The target is a bacterial DUF427 domain-containing protein: MKAIWNNKVIAQSNNTVLVQGNEYFPPDSILKEYFSMTELHTTCPLKGVASYYNINVDGDENLEGAWFYPNPKPGYENISNYVAFWNGIKIEHD

The starting binder is a nanobody (VHH) of 114 residues: QVQLQESGGGLVQAGGSLRLSCAASGSISSFAAMGWYRQAPGKQREFVAISGRRATYYAGSVKGRFTISRDNAKNTVYLQMNSLEPEDTAVYYCNVQSPDDNYWGQGTQVTVSA

Modelled complex:
């Protein structure tokens, strides 16, 4: 499975996890040079506090385009630090 | 339970325009991204446009021709499609996405004839 922004693969893995309609990529499967931390945090009652990345591919930004849960609530430990995408970032299924 | 209903699809000649609407029934966070994807026969679903929290984003193939807009009070997202080409022919799907949920509409057919 691949995540794509501006015609570049920014994450790739065969070990993604589907949770509530979102594909979660292992933290070691992202190309970190395209990602930067934001100060945005949101709280999911089920999963806990999400943190967000900005994505920048060759100057083409997707602000807050990815999220992850560094300390998920019980029942969601399998996606700890896994990265999911929105805002039109393409998820390509193999 | 959120349900998405697309409308405004149809048959149009090349160079023409259509406006798609998608209304969400139920509670939608103002934080959610609302947008449009499309799928042509035998192809994967592809991104068209999204109204996100920080910005709007467009696929390169529609930029300058399509405009997304959103009415949060009505939980409705719109896609104004101008200068339509036969390559825009597809089923257009509404999408509402957040870290908590990912909802899809049933789709509306857009057909652009030469």
């Amino acid at each position: 499975m691949k995540a794509i922004w501006n015609n570049k693969v920014i994450a790739q893995s065969n070990n993604t996890v589907l949770v509530q309609g979102n594909e979660y990529f292992p933290p070691d499967s992202i190309l970190k040079e395209y990602f930067s931390m934001t100060e945005l945090h949101t709280t999911c009652p089920l999963k806990g506090v999400a943190s967000y990345y900005n994505i920048n591919v060759d100057g083409d930004e997707n602000l807050e385009g990815a999220w992850f849960y560094p300390n998920p609530k019980p029942g969601y430990e399998n996606i700890s630090n896994y990265v999911a995408f929105w805002n039109g970032i393409k998820i390509e299924h193999d | 339970q959120v349900q998405l209903q697309e409308s405004g699809g149809g048959l149009v000649q090349a160079g023409g325009s259509l406006r798609l609407s998608c209304a969400a029934s139920g509670s939608i966070s103002s934080f959610a991204a609302m947008g449009w994807y499309r799928q042509a026969p035998g192809k994967q679903r592809e991104f068209v446009a999204i109204s996100g929290r920080r910005a709007t984003y467009y696929a390169g193939s529609v930029k300058g021709r399509f405009t997304i807009s959103r009415d949060n009070a009505k939980n409705t997202v719109y896609l104004q499609m101008n200068s339509l080409e036969p390559e825009d022919t597809a089923v257009y799907y509404c999408n509402v996405q957040s870290p908590d949920d990912n909802y899809w509409g049933q789709g509306t057919q857009v057909t652009v004839s030469a």

The site spans several target strands and loops, mixing aromatic residues (Tyr52, Trp67, Trp86) with polar and charged ones (Asn22, Lys47, Glu64, Asn87). The nanobody meets it with all three CDR loops and framework residue Phe47. Numbering is sequential along each chain, with no antibody scheme. Every structure and binding effect described here is computed, and none is measured. Each candidate is compared with its parent sequence, the best design up to that point.

Can I order Phe31 to Leu, Arg53 to Lys and Arg54 to Ala without worrying about losing binding?

No, predicted binding drops sharply. In the parent sequence, Phe31 in CDR1 rests against the target's Leu40, Thr42, Tyr52 and Trp86, while both CDR2 arginines form salt bridges with its Glu64. Losing an aromatic ring and a positive charge could weaken both patches, but the candidate has no reliable modelled pose, and no single substitution can be blamed.

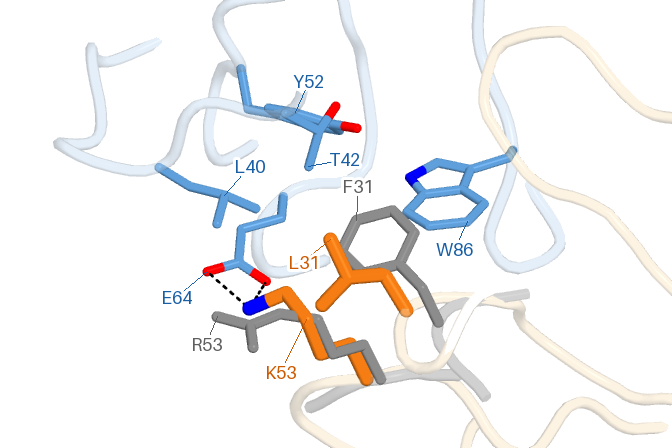
Phe31 to Leu and Arg53 to Lys, with old side chains gray, new ones orange, and target Leu40, Tyr52, Glu64 and Trp86 blue. Each close-up shows one of several predicted models, with close polar atoms joined by dashes; the description keeps to bonds found in a majority of the models.

Does Ala33 to Trp leave binding intact?

No, it is predicted to impair binding severely. The small methyl group of this CDR1 alanine lies against the target's Trp86. With tryptophan there, no dependable complex emerges, probably because there is no room for a second bulky ring.

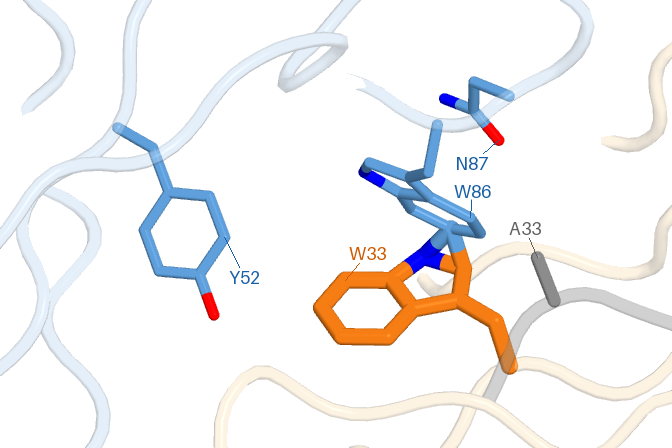
Ala33 to Trp beside target Tyr52, Trp86 and Asn87.

What is the verdict on Pro99 to Met: tighter, looser or the same binding?

Looser, by prediction. Pro99 in CDR3 sits against the target's Tyr52 and Trp67, and its backbone hydrogen-bonds to target Lys47. Methionine keeps only the Trp67 contact. Proline's compact ring likely suits these aromatics and steadies the loop in a way a flexible chain cannot.

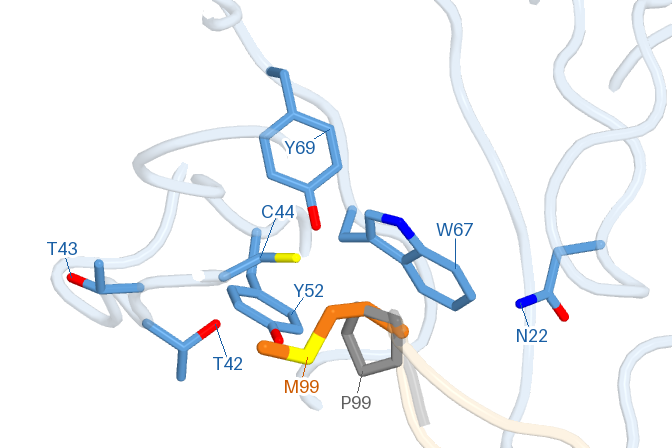
Pro99 to Met among target Cys44, Tyr52, Trp67 and Tyr69.

Does Asp101 to Glu improve binding to the target?

No, it is computed to be roughly neutral, and the parent sequence stays. Asp101 in CDR3 only grazes the target's Gln20 and Asn22, and glutamate makes no lasting contact. With the charge preserved, there is apparently little to gain or lose.

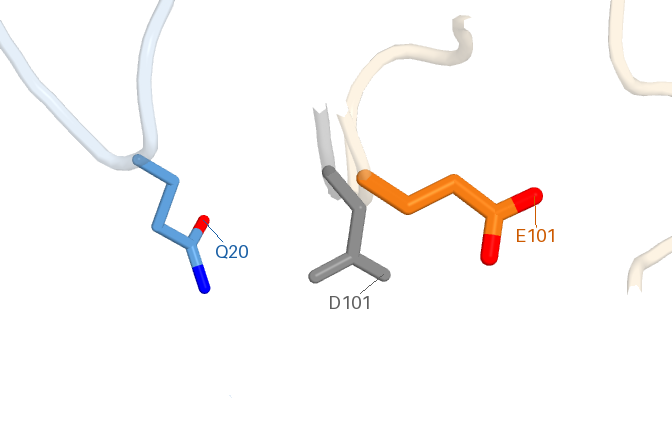
Asp101 to Glu near target Gln20.

How should the candidate with Ala32 to Thr, Gly52 to Glu and Asp100 to Pro rank against the parent sequence?

Far below it in predicted binding. The binder's Ala32 (CDR1) and Gly52 (CDR2) brush the target's Trp86 and Asn87 respectively, and Asp100 (CDR3) touches target Cys44 and pairs with Lys47. The candidate cannot be placed with confidence. Crowding, a lost salt bridge or a constrained backbone could each contribute.

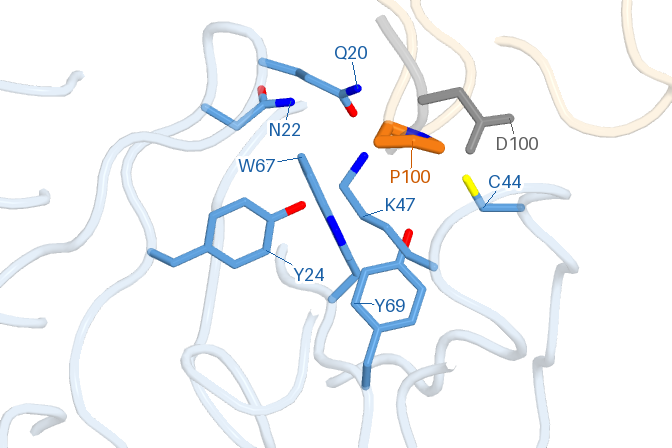
Asp100 to Pro near target Tyr24, Cys44, Lys47 and Tyr69.

Can I order Ser98 to Gln without putting binding at risk?

No, binding is expected to fall steeply. Ser98 in CDR3 hydrogen-bonds through its backbone to the target's Asn22, whereas glutamine merely skims target Trp86. Its neighbours Gln97 and Pro99 also lose their hydrogen bonds to target Asn22, Phe85 and Lys47. New ones form from Gln97 and Asp100 to target Asn87, Tyr24 and Tyr69 but do not compensate, suggesting that the longer side chain pushes the loop into a poorer fit.

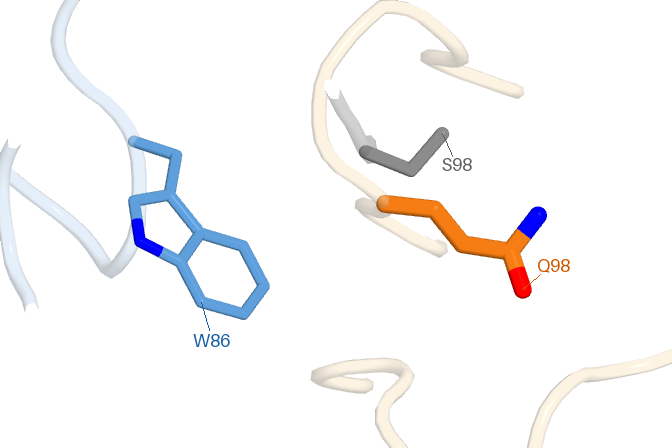
Ser98 to Gln beside target Trp86.

Do Phe31 to Asn, Tyr57 to Arg and Ser98 to Tyr leave binding intact?

No, they greatly impair predicted binding, and the nanobody adopts a different pose. Tyr57 in CDR2 lies against the target's Trp5, Asn62 and Asn87 and hydrogen-bonds to its Leu63 backbone, while arginine finds no stable partner. Asn31 now bonds to that backbone and touches target Trp86 and Asn87, and Tyr98 meets target Thr42 and Trp86. Removing two aromatic anchors may contribute, though the three effects cannot be separated.

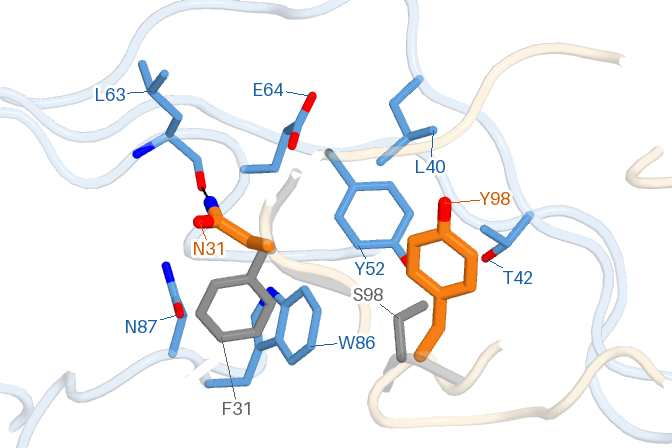
Phe31 to Asn and Ser98 to Tyr, with the old binder laid onto the new pose, near target Thr42, Leu63, Trp86 and Asn87.

Is binding tighter, looser or the same with Phe31 to Leu, Gln97 to Asp and Asn102 to Lys?

Looser, as modelled. Leucine keeps only target Thr42 from the phenylalanine's patch. In CDR3, the shorter Asp97 still touches target Trp86 but lacks glutamine's hydrogen bonds to Asn22 and the Phe85 backbone, plausibly because it has no side-chain donor. Lys102 bonds to target Asn22 in place of the Gly21 backbone. The Pro99 bond to target Lys47 and the Asp100 contact with target Cys44 also go, so the cost may be shared.

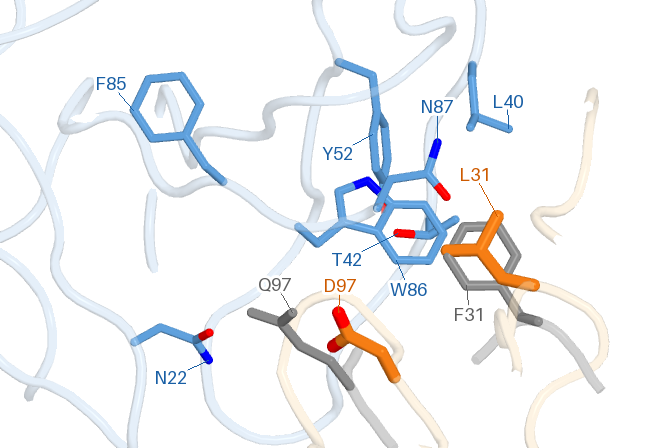
Phe31 to Leu and Gln97 to Asp among target Asn22, Thr42, Phe85 and Trp86.

Do Ala33 to Gly, Arg53 to Ala and Asp101 to Gly improve binding to the target?

Yes, predicted binding improves, and this candidate becomes the parent sequence. Gly33 hardly reaches the target's Trp86, Ala53 gives up arginine's contacts with target Leu40 and Glu64, and Asp100 eases away from target Cys44. Gly101 still only grazes the target, but neighbouring Asn102 gains a backbone-to-backbone hydrogen bond with target Gln20. Glycine's flexibility may allow that bond, although this candidate alone cannot assign the credit.

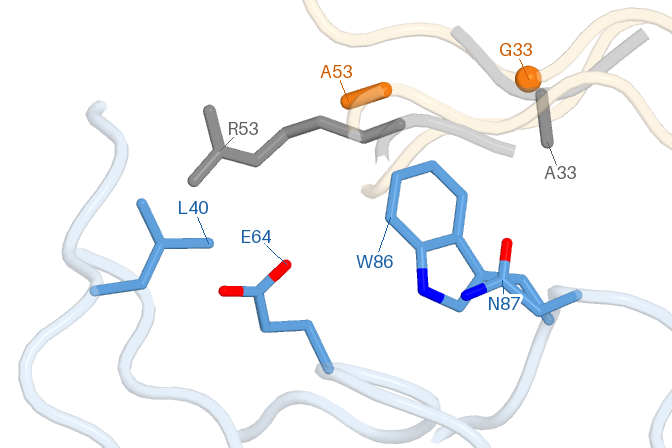
Ala33 to Gly and Arg53 to Ala near target Leu40, Glu64 and Trp86.

Where does the candidate with Gly33 to Lys, Tyr57 to Phe and Asp100 to Pro rank against the parent sequence?

Far below it in computed binding, with no trustworthy pose. Lysine puts a long, charged chain beside the target's Trp86, and phenylalanine lacks the hydroxyl that can bond to its Leu63 backbone. Asp100 makes only light contacts in this parent, but proline could distort CDR3. Any of these might be responsible.

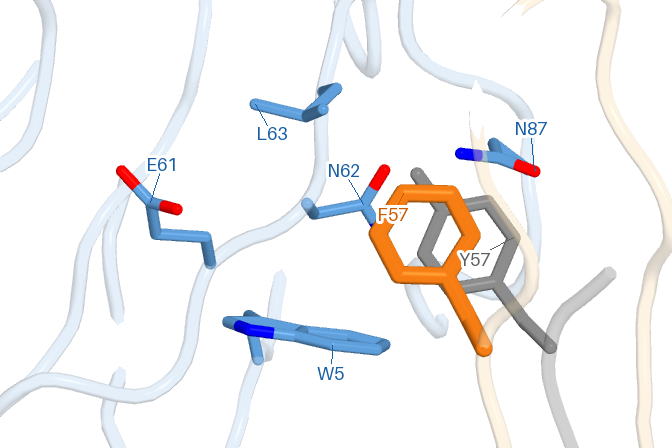
Tyr57 to Phe among target Trp5, Asn62, Leu63 and Asn87.

Can I order Ile50 to Val without worrying about losing binding?

Yes, binding is predicted to improve, and the substitution joins the parent sequence. At this CDR2 position, both side chains rest on the target's Asn87, so the contacts do not explain the gain. Valine, one carbon smaller, may simply fit more comfortably.

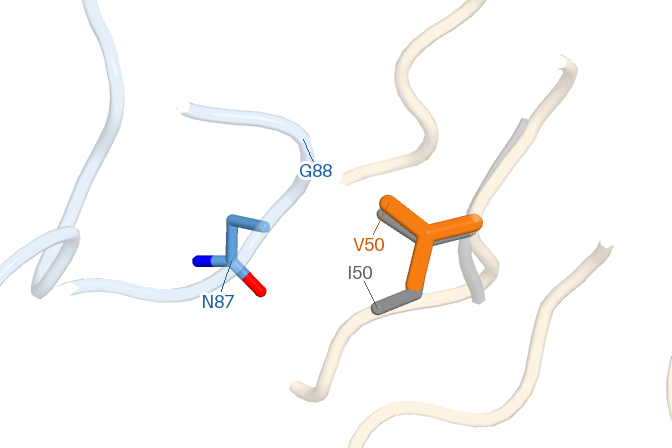
Ile50 to Val beside target Asn87 and Gly88.

Does Val50 to Leu leave binding intact?

No, it impairs modelled binding. Leucine still meets the target's Asn87, but binder Phe47 loses contact with target Gly88, and Tyr57 loses both target Asn62 and its hydrogen bond to Leu63. The longer, differently branched side chain seems to hold its neighbours off the surface.

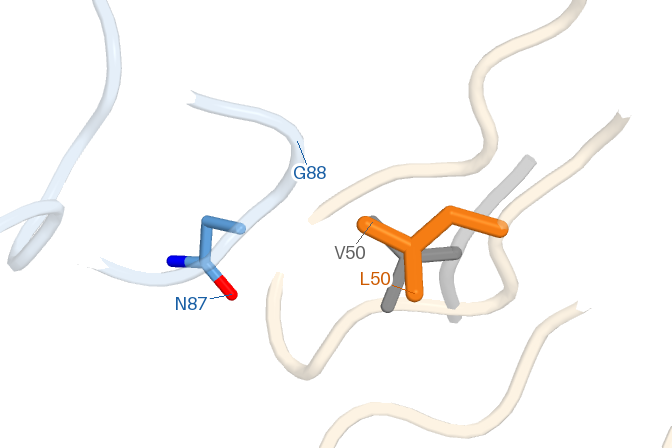
Val50 to Leu beside target Asn87 and Gly88.

What is the verdict on Phe31 to Ile, Arg54 to Lys and Ser98 to His: tighter, looser or the same?

Looser, according to the prediction. Lys54 preserves the salt bridge to the target's Glu64, and His98 keeps the backbone bond to its Asn22. Ile31, however, only skims target Thr42, Tyr52 and Trp86, and Pro99 also loses Tyr52. Asp100 gains contacts with target Gln20, Cys44 and Lys47 without rescuing the candidate. Poorer packing on the aromatic patch is a plausible cause, though it is not isolated.

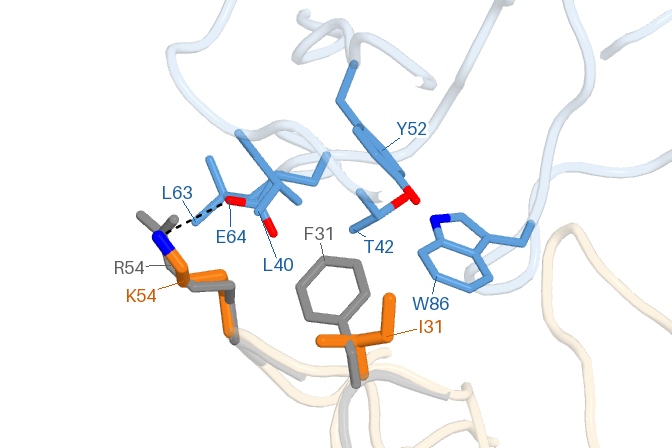
Phe31 to Ile and Arg54 to Lys near target Thr42, Tyr52, Glu64 and Trp86.

Does Gly33 to Ala improve binding to the target?

No, it is roughly neutral in the prediction, so Gly33 stays. The restored methyl group settles against the target's Trp86, while Pro99 loses contact with target Tyr52. Either small residue seems acceptable, which suggests that the earlier three-substitution gain owes more to position 53, position 101 or both.

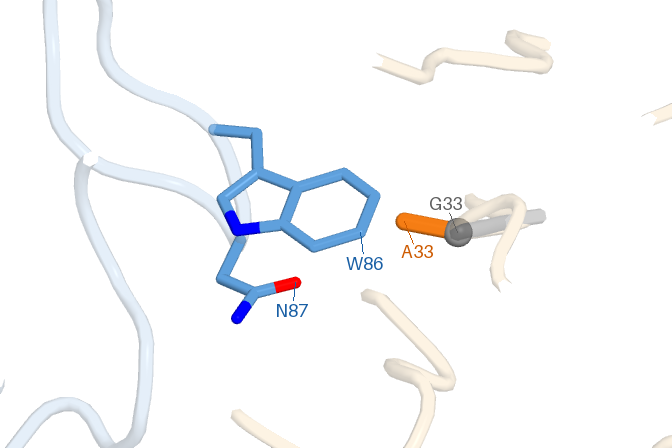
Gly33 to Ala beside target Trp86 and Asn87.

How should the candidate with Tyr57 to Leu, Gln97 to Phe and Pro99 to Leu rank against the parent sequence?

Far below it in expected binding, and no convincing complex forms. These substitutions remove the hydrogen-bonding groups of Tyr57 and Gln97, along with the proline ring that nestles against the target's Tyr52, Trp67 and Trp86. Their separate costs are unknown, but hydrophobic bulk appears to be a poor replacement for shape and polar pairing.

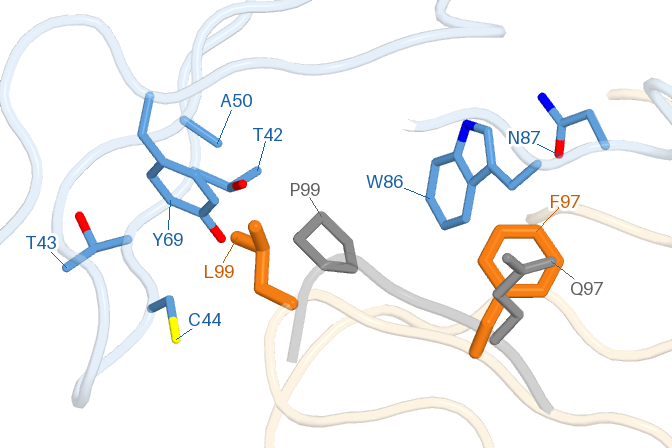
Pro99 to Leu and Gln97 to Phe, with the candidate laid onto the earlier design's pose, near target Thr42, Cys44, Trp86 and Asn87.

Can I order Gly101 to Val and expect binding to hold?

No, computed binding drops greatly. Like glycine, valine only brushes the target's Gln20 and Asn22. Yet Asn102 loses its backbone bond with target Gln20, even as Asp100 regains target Cys44. Since aspartate and glutamate perform alike here in the starting design, size alone is an unlikely cause, and valine's branching close to the backbone may restrict the loop's shape.

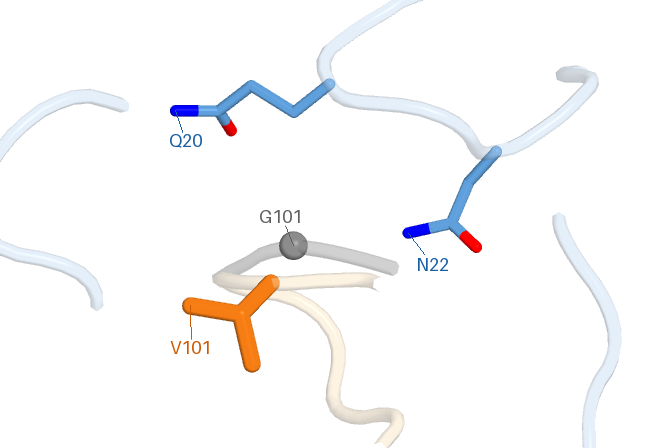
Gly101 to Val near target Gln20 and Asn22.

Does Val50 to Tyr leave binding intact?

No, it is predicted to weaken binding severely. Tyrosine still lies against the target's Asn87, and Pro99 loses target Tyr52, a small contact change for so large a drop. Crowding would fit the series, as valine outranks isoleucine, leucine and tyrosine.

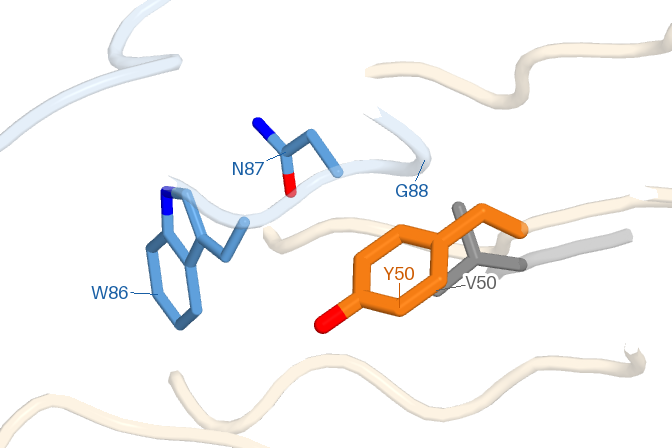
Val50 to Tyr beside target Trp86, Asn87 and Gly88.

The best design overall carries Ala33 to Gly, Ile50 to Val, Arg53 to Ala and Asp101 to Gly. Its predicted binding is far better than the starting design's, and its interface is modelled with confidence.

Its sequence is: QVQLQESGGGLVQAGGSLRLSCAASGSISSFAGMGWYRQAPGKQREFVAVSGARATYYAGSVKGRFTISRDNAKNTVYLQMNSLEPEDTAVYYCNVQSPDGNYWGQGTQVTVSA

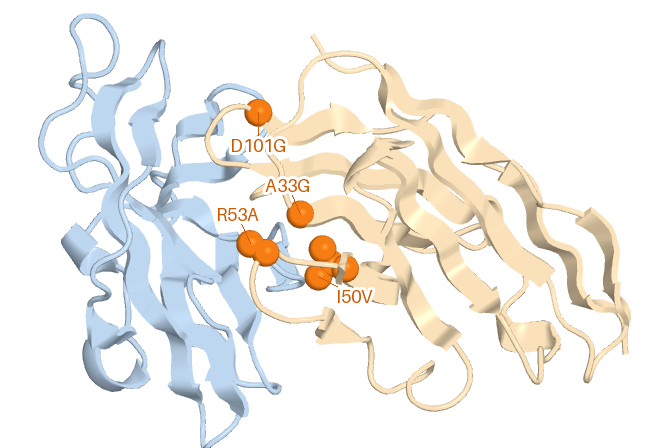
The whole final complex, with the target pale blue, the binder pale orange and side chains that differ from the start as orange spheres.

What does this target want from a binder?

The predictions favor two aromatic anchors: Phe31 on the target's Leu40, Thr42, Tyr52 and Trp86, and Tyr57 on its Trp5, Asn62 and Asn87, with a hydrogen bond to Leu63. In CDR3 they favor an amide at 97 to bond with target Asn22 and Phe85, a small serine at 98, and proline at 99 against the target's aromatic rings. A flexible glycine at 101 accompanies the bonds from Asn102 to target Gln20 and Gly21. A positive side chain at 54 pairs with target Glu64, while the second arginine at 53 appears dispensable. The evidence for positions 31, 53, 54, 57, 97 and 102 comes only from contacts and combined substitutions, so it is less certain.

Beside these anchors, the predictions favor small residues: glycine or alanine at 33, and valine at 50, with Phe47 resting on target Gly88. They argue against bulk at 33 or 50, glutamine at 98, methionine at 99 and valine at 101, and, more tentatively, against proline at 100 or purely hydrophobic replacements for the hydrogen-bonding side chains.